Interviewer: The target is a beta-lactamase hydrolase-like protein phosphatase-like domain-containing protein from Robiginitomaculum sp.

Target sequence: MLVPPPDPLRLIIVTPDFSVSQQIFPAQMDEIKQLGYQRILAVRPDDEEDADEQPPRFILEQTAIKAGLRFSHIPIESGAAFPESAVRSAAHLFGAHPEKTLAFCLSGIRSLRLWALGTALAGTLAPEQIVQQAKLAGFELTQFTPHFERLAKGTEPFYVADDYANLI

Starting minibinder: SKPKIAVVIERIADGFKIELEKSKAEGGKPPRINLKITDSKGNKIEFPDLSLKEVEEELSKKFSKEEVELVMSHLR

The predicted pose of the binder on its target:
Amino acid sequence: MLVPPPDPLRLIIVTPDFSVSQQIFPAQMDEIKQLGYQRILAVRPDDEEDADEQPPRFILEQTAIKAGLRFSHIPIESGAAFPESAVRSAAHLFGAHPEKTLAFCLSGIRSLRLWALGTALAGTLAPEQIVQQAKLAGFELTQFTPHFERLAKGTEPFYVADDYANLI
Amino acid sequence: SKPKIAVVIERIADGFKIELEKSKAEGGKPPRINLKITDSKGNKIEFPDLSLKEVEEELSKKFSKEEVELVMSHLR
Repeated sequence: MLVPPPDPLRLIIVTPDFSVSQQIFPAQMDEIKQLGYQRILAVRPDDEEDADEQPPRFILEQTAIKAGLRFSHIPIESGAAFPESAVRSAAHLFGAHPEKTLAFCLSGIRSLRLWALGTALAGTLAPEQIVQQAKLAGFELTQFTPHFERLAKGTEPFYVADDYANLI
Repeated sequence: SKPKIAVVIERIADGFKIELEKSKAEGGKPPRINLKITDSKGNKIEFPDLSLKEVEEELSKKFSKEEVELVMSHLR
């Protein structure tokens, strides 16, 4: 039995330039562009073994590009530590003057966490501001403030999977 | 006759949850928006079938200019 695609695109606003969502679909790309987004960030690994339907990433990328959106992929495995390379890649996207970005994974949680870590490393927002913006999006990150502080200072980041599993 | 909801947008401001349901844009016609505001106790106020301008006006009654512009920038 095929799960029907969600009719509405469901966005959770984090900052003026960043929102997260659950899995998105090729038919939604024109709507995303019309809302003023410039980039899709896929945080979901290819061929995840979740129960829901996952569109092939190359189709999402193709339809995003045809709609006029840039497309980036920084895969984060469910339940795993965030790789240092992924956080550095996110820092490049969330540095000064970021493009308006919609990031997605299965539920949006990994996308929010990656944004927080990347933004902390890039220094674009102070750790307190990161926690506040996440809170206004409905995500409590206060307990992870020391991680954001270490990233902002350039000390070795701490990437233990269990540290990030409870961000909701 | 009832327009399909294409986008749902969520935000928390001042302890209120803001939810907006935006219809598909049709050529030449502005989108229509259902606005729902939920307070910290779970009480809900709904404003059906608003224009973008009417959404901005309703939000401005409760929220700062900064919060209103944030929401509107993701809706336009």

Designer: Every structure and binding effect here is a model's prediction, and none is an experimental measurement.

Interviewer: The first variant is E10Q, in the binder's first strand. E10 forms a salt bridge with target R10 and backbone hydrogen bonds with target L11 and I13. What happens?

Designer: Computed binding goes up, so this becomes the baseline, which changes only when a variant beats it. Q10 keeps the backbone bonds but loses the salt bridge, and a few contacts elsewhere disappear too. The contacts don't explain the gain.

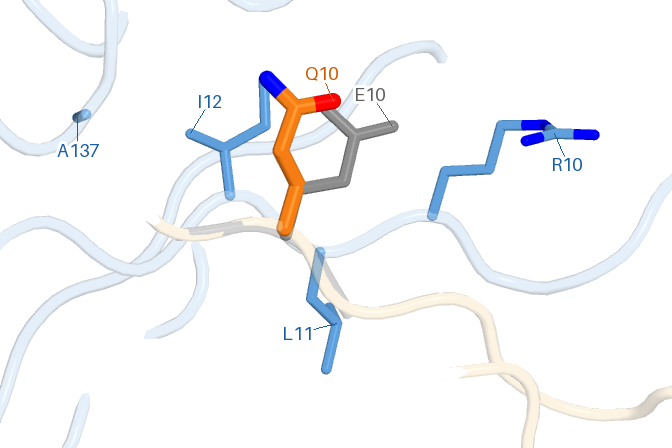
E10Q beside target R10, L11 and I12, with the old side chain gray, the new one orange and target residues blue. The close-ups each come from a single predicted structure, whose polar contacts are dashed; the text follows the consensus of the predictions, so the two can differ.

Interviewer: In the same strand, V7 rests against target L11, E31 and L35. What about V7Y?

Designer: It ranks lower. Tyrosine touches target L9 and E31 but loses L11 and L35, and neighboring binder A6 loses its backbone bond to L9. The ring is probably too bulky for the space valine fills.

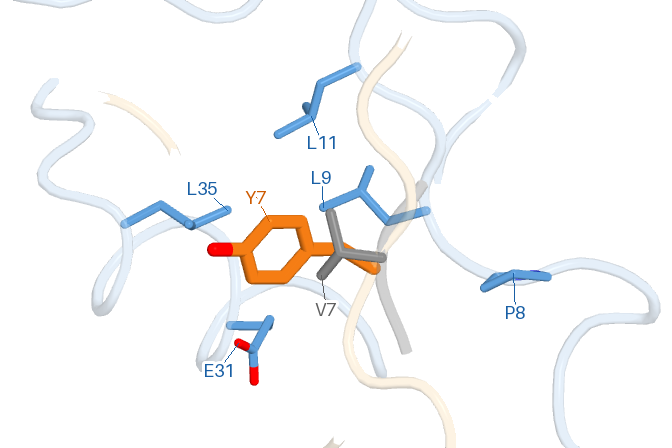
V7Y with target L9, L11, E31 and L35.

Interviewer: K22, in the binder's second strand, makes a salt bridge with target E31. Does K22R change anything?

Designer: The prediction stays about level, so lysine remains. Arginine keeps the bridge and also touches target L35. Either positive side chain seems adequate.

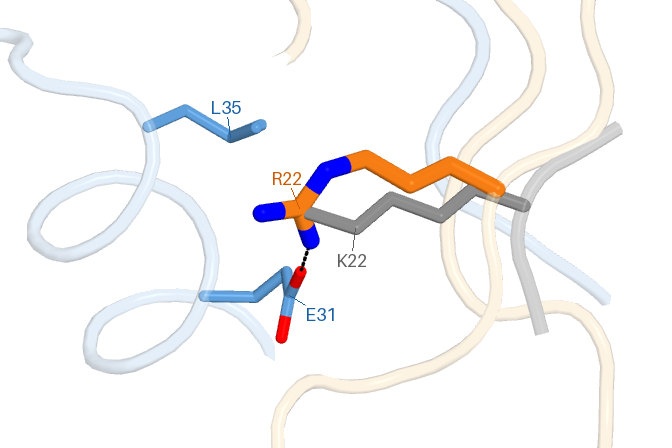
K22R with target E31 and L35.

Interviewer: H74, in the binder's second helix, lies against target I13 and K100. How does H74P fare?

Designer: Computed binding goes up sharply, and this is the new baseline. Proline contacts target I13 and L35. Elsewhere, binder Q10 gains a hydrogen bond to target R10, binder E19 a salt bridge to that same arginine, and binder R11 a hydrogen bond to target Q133.

Proline often disrupts helices, but so near the chain's end that may cost little. Its compact, nonpolar ring may suit this hydrophobic patch and let the rest of the binder settle.

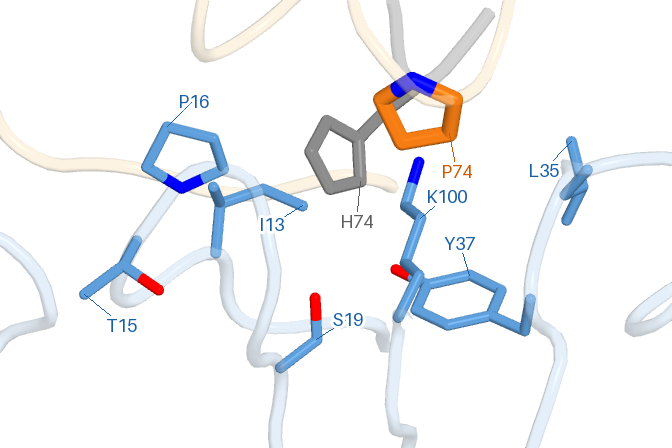
H74P with target I13, L35, Y37 and K100.

Interviewer: Next is V7I/R11E/L70V/S73D. Binder V7 sits on target L11, E31 and L35. Binder R11 bonds to Q133 and the backbone of I13 and V14, and leans on I13 and L136. Binder L70 covers I13, T15 and P16, while S73 just grazes K100.

Designer: It is far less likely to bind, by the model, which finds no reliable placement for it. Glutamate cannot donate the hydrogen bonds that arginine does, making R11E a suspect, but four simultaneous mutations leave the cause open.

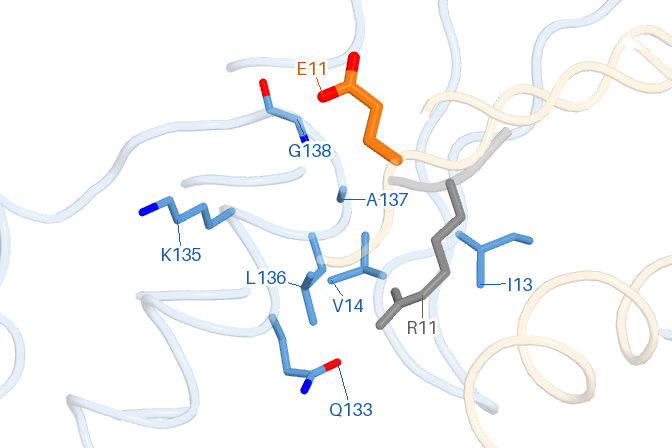
R11E overlaid on the baseline pose, near target I13, V14, Q133 and L136.

Interviewer: Binder Q10 now hydrogen-bonds to target R10, besides pairing with the backbone of L11 and I13. What does Q10R do?

Designer: It comes out far behind in the prediction. The arginine keeps the backbone pairing, touches target I12 and bonds to the backbone of A137. But its bond to target R10 is gone, as is the salt bridge from binder E19. A positive charge beside the target's own arginine plausibly upsets that arrangement.

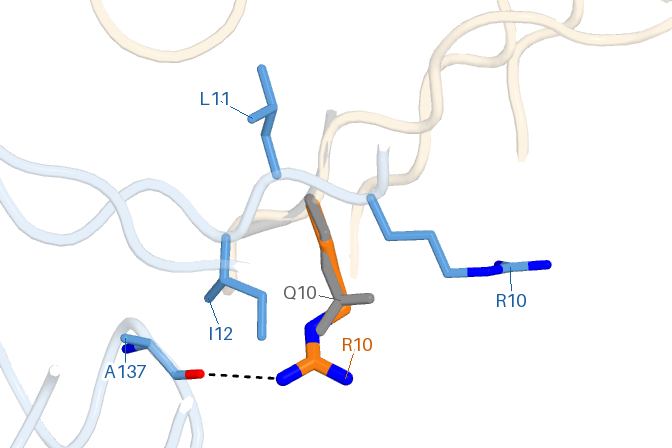
Q10R with target R10, I12 and A137.

Interviewer: Consider V7T/I9T/K22Y/P74M. On the binder, V7 contacts target L11, E31 and L35, I9 contacts I13, K22 reaches E31 and L35, and P74 meets I13 and L35.

Designer: Computed binding drops steeply, with no trustworthy pose. The threonines make a hydrophobic face more polar, and tyrosine cannot form the salt bridge. Either could matter, as could replacing the proline.

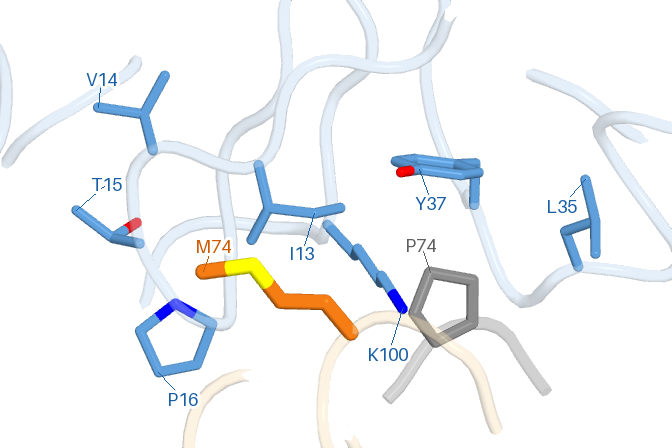
P74M laid onto the baseline pose, near target I13, L35 and Y37.

Interviewer: Binder S73 makes only glancing contact with target K100. And S73E?

Designer: It ranks about the same and isn't kept. Glutamate forms a salt bridge with K100, and binder Q10 gains contact with target I12. The charge pair may add little because water competes for both partners.

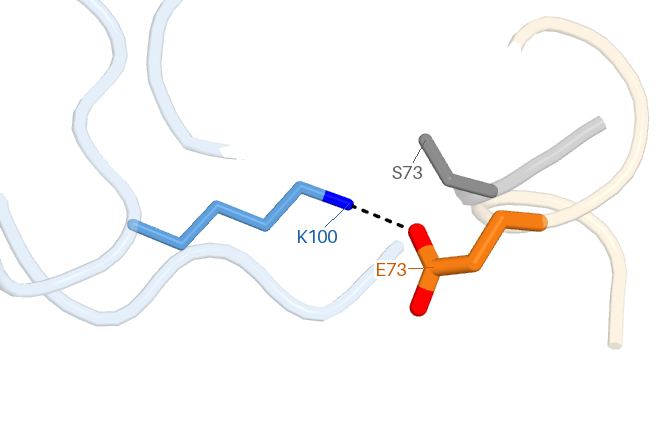
S73E with target K100.

Interviewer: Now P3F/A6G/A25P/S73E. Binder P3 has no lasting target contact, A6 pairs with the backbone of target L9, A25 bonds through its backbone to E31, and S73 brushes K100.

Designer: This comes out ahead in the prediction, and all four mutations enter the baseline. F3 still has no steady contact, G6 preserves the backbone bond, P25 rests on target E31, and E73 bridges to K100. Proline may stiffen its loop, but no single mutation can take the credit. S73E alone makes little difference, which suggests the others contribute.

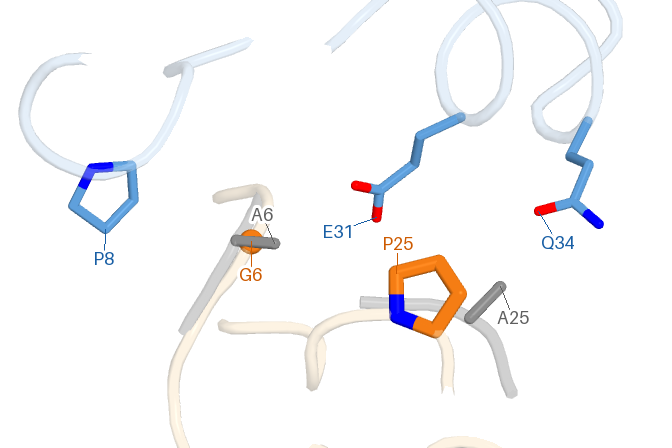
A6G and A25P with target P8, E31 and Q34.

Interviewer: Binder V7 still nestles among target L11, E31 and L35. What is predicted for V7R?

Designer: It is expected to hurt badly, and no convincing complex emerges. Although target E31 is nearby, a long, charged side chain would have to fit between leucines. Together with the tyrosine result, this suggests a tight, mostly hydrophobic space.

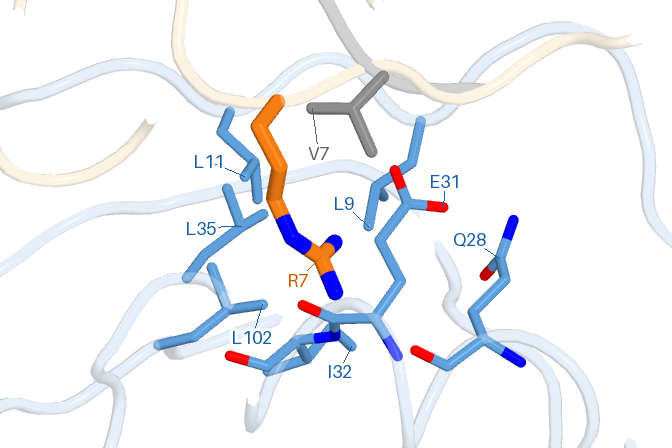
V7R superimposed on the baseline pose, among target L9, L11, E31 and L35.

Interviewer: Take P25L/L70Q/E73M/P74N. Binder P25 touches target E31, L70 touches I13 and P16, E73 pairs with K100, and P74 touches L35.

Designer: It ranks much lower, and its placement is uncertain. Two nonpolar contacts in the helix turn polar, which probably suits the target's hydrophobic surface poorly. The salt bridge and loop proline go too, so the effects can't be separated.

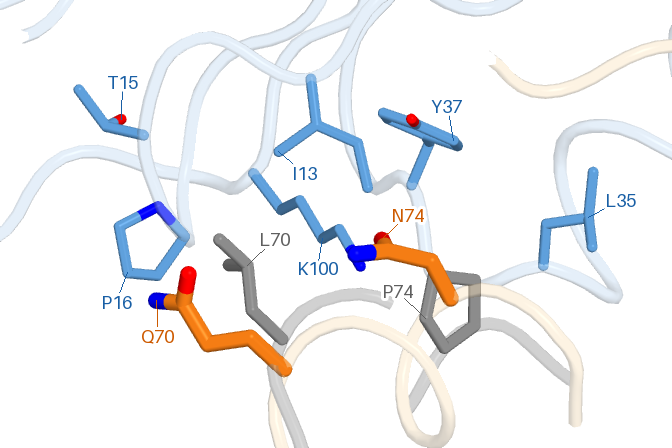
P74N and L70Q overlaid on the baseline pose, near target I13, P16 and L35.

Interviewer: What about I5V/R11A/I12S/P25H? Binder I5 lies on target P8, and P25 on E31. Binder R11 bonds to the backbone of I13 and V14 and contacts I13 and L136. Binder I12 meets L136 through packing and a backbone bond.

Designer: Computed binding goes down a long way. V5 keeps target P8, and H25 shifts to Q34. S12 still touches L136 and adds a bond to its backbone, but A11 retains only the I13 contact. Binder G6 also loses its bond to target L9. Weaker anchoring at both ends of the strand is a possible reason, though no mutation is isolated.

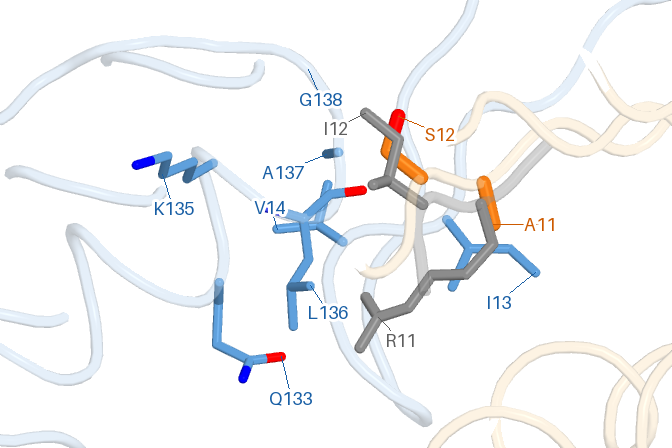
I12S and R11A with target I13, V14 and L136.

Interviewer: Then comes I5L/V8W/Q10M/L70H. Binder I5 contacts target P8, and V8 pairs with L9 and L11 while touching R10. Binder Q10 bonds to R10, L11 and I13 and touches I12, and L70 covers I13 and P16.

Designer: By the model, this is much less likely to bind, and it has no dependable pose. Tryptophan might crowd the paired strands, and methionine gives up glutamine's side-chain hydrogen bond. The other two mutations could also contribute.

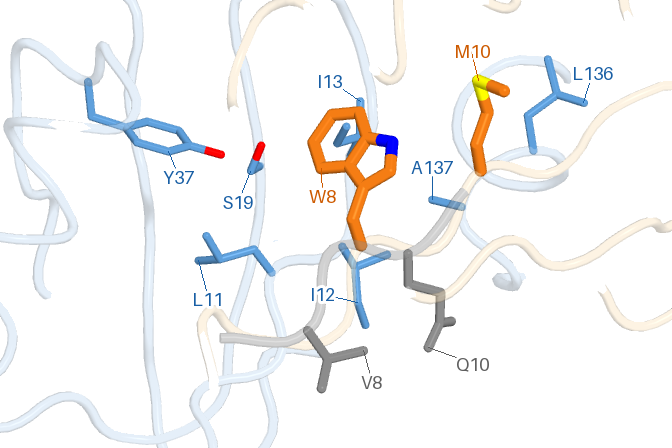
V8W and Q10M placed on the baseline pose, near target L11, I12 and I13.

Interviewer: Binder I12 lies against target L136 and shares a backbone bond with it. How does I12K compare?

Designer: It falls far behind in the prediction, with no clear binding position. Lysine could in principle keep the backbone bond, so the side chain is the likely problem. It puts a charge beside a leucine, and near the like charge of target K135.

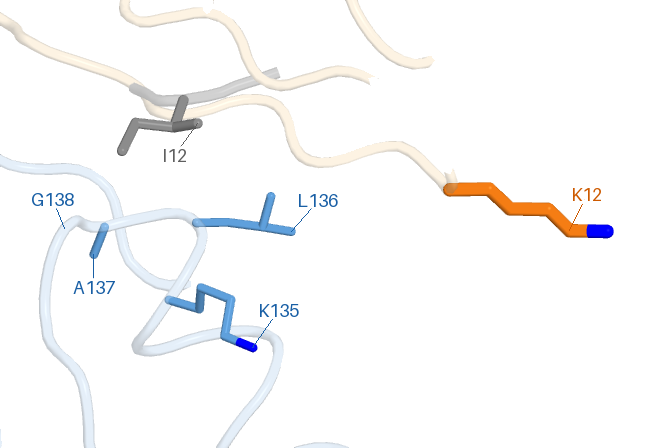
I12K laid onto the baseline pose, beside target K135 and L136.

Interviewer: Now Q10R/E19K/K22N/L75Y. Binder Q10 and E19 both engage target R10, K22 contacts E31 and L35, and L75 scarcely reaches L35.

Designer: Computed binding goes down heavily, and the model cannot place it with confidence. Both polar partners of target R10 become positive, so repulsion is plausible, and asparagine forfeits the salt bridge to E31. Q10R alone is already expected to hurt greatly, so this says little about the rest.

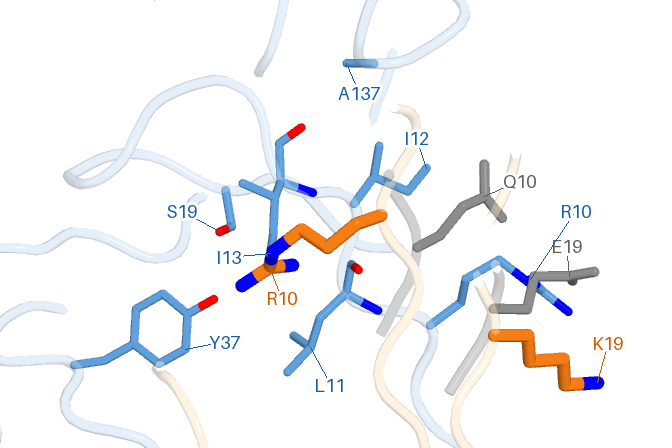
Q10R and E19K superimposed on the baseline pose, near target R10, I12 and A137.

Interviewer: And Q10N/R11I/P74F/L75R? Binder Q10 and R11 bond to target R10, L11, I13 and V14 between them. P74 rests on target L35, which L75 only skims.

Designer: This ranks far lower, without a credible pose. Asparagine may be too short to reach target R10, and isoleucine has no side-chain hydrogen-bond donors. With the helix end also changed, the cause remains uncertain.

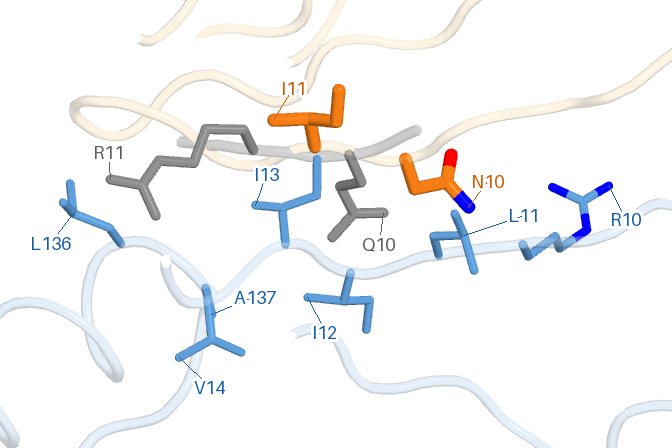
Q10N and R11I with target R10, I13, V14 and L136.

Interviewer: What does L75Y do alone, given binder L75's slight contact with target L35?

Designer: It is expected to hurt substantially. Tyrosine does settle against L35, and binder I9 gains contact with target L11, but binder K22 loses its contact with L35. The ring may crowd that corner, though the contacts hardly account for so large a drop.

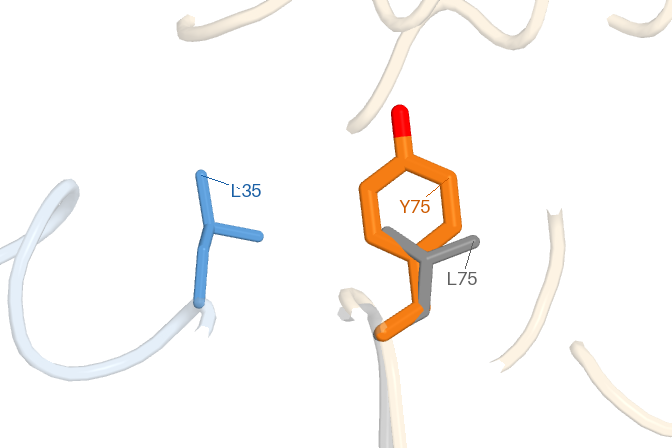
L75Y with target L35.

Interviewer: Which design is best overall?

Designer: The one carrying P3F/A6G/E10Q/A25P/S73E/H74P. It ranks far higher than the start, and its predicted interface is confident.

Final sequence: SKFKIGVVIQRIADGFKIELEKSKPEGGKPPRINLKITDSKGNKIEFPDLSLKEVEEELSKKFSKEEVELVMEPLR

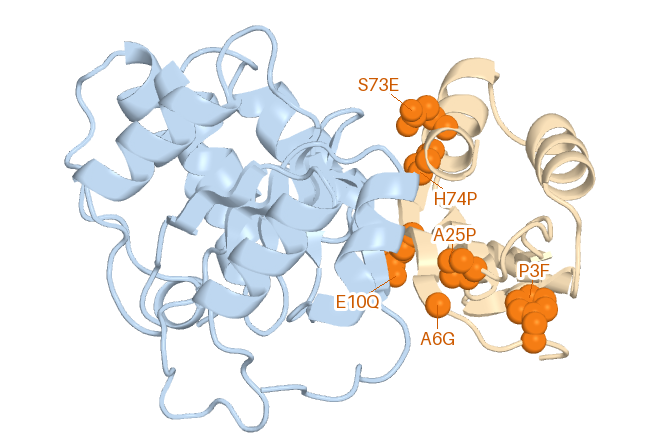
The final complex, with the target pale blue, the binder pale orange and side chains that differ from the start as orange spheres.

Interviewer: So what does this target want from a binder?

Designer: The predictions favor a strand that pairs with the backbone of target L9, L11 and I13 through binder positions 6, 8 and 10, then meets target L136 through position 12. Along it, they favor compact valine at binder 7, neutral glutamine at 10 and hydrophobic isoleucine at 12. Binder I9, R11 and L70 surround target I13, with R11 donating bonds to the target backbone, although these three are only changed in combinations.

Proline at binder 74, against target L35, brings the largest predicted gain. Binder E19 complements target R10, and lysine or arginine at binder 22 complements target E31, while the salt bridge from binder 73 seems optional.

The predictions disfavor bulk or positive charge at binder 7, positive charge at 10 or 12, and tyrosine at 75. An added contact or salt bridge does not by itself raise computed binding.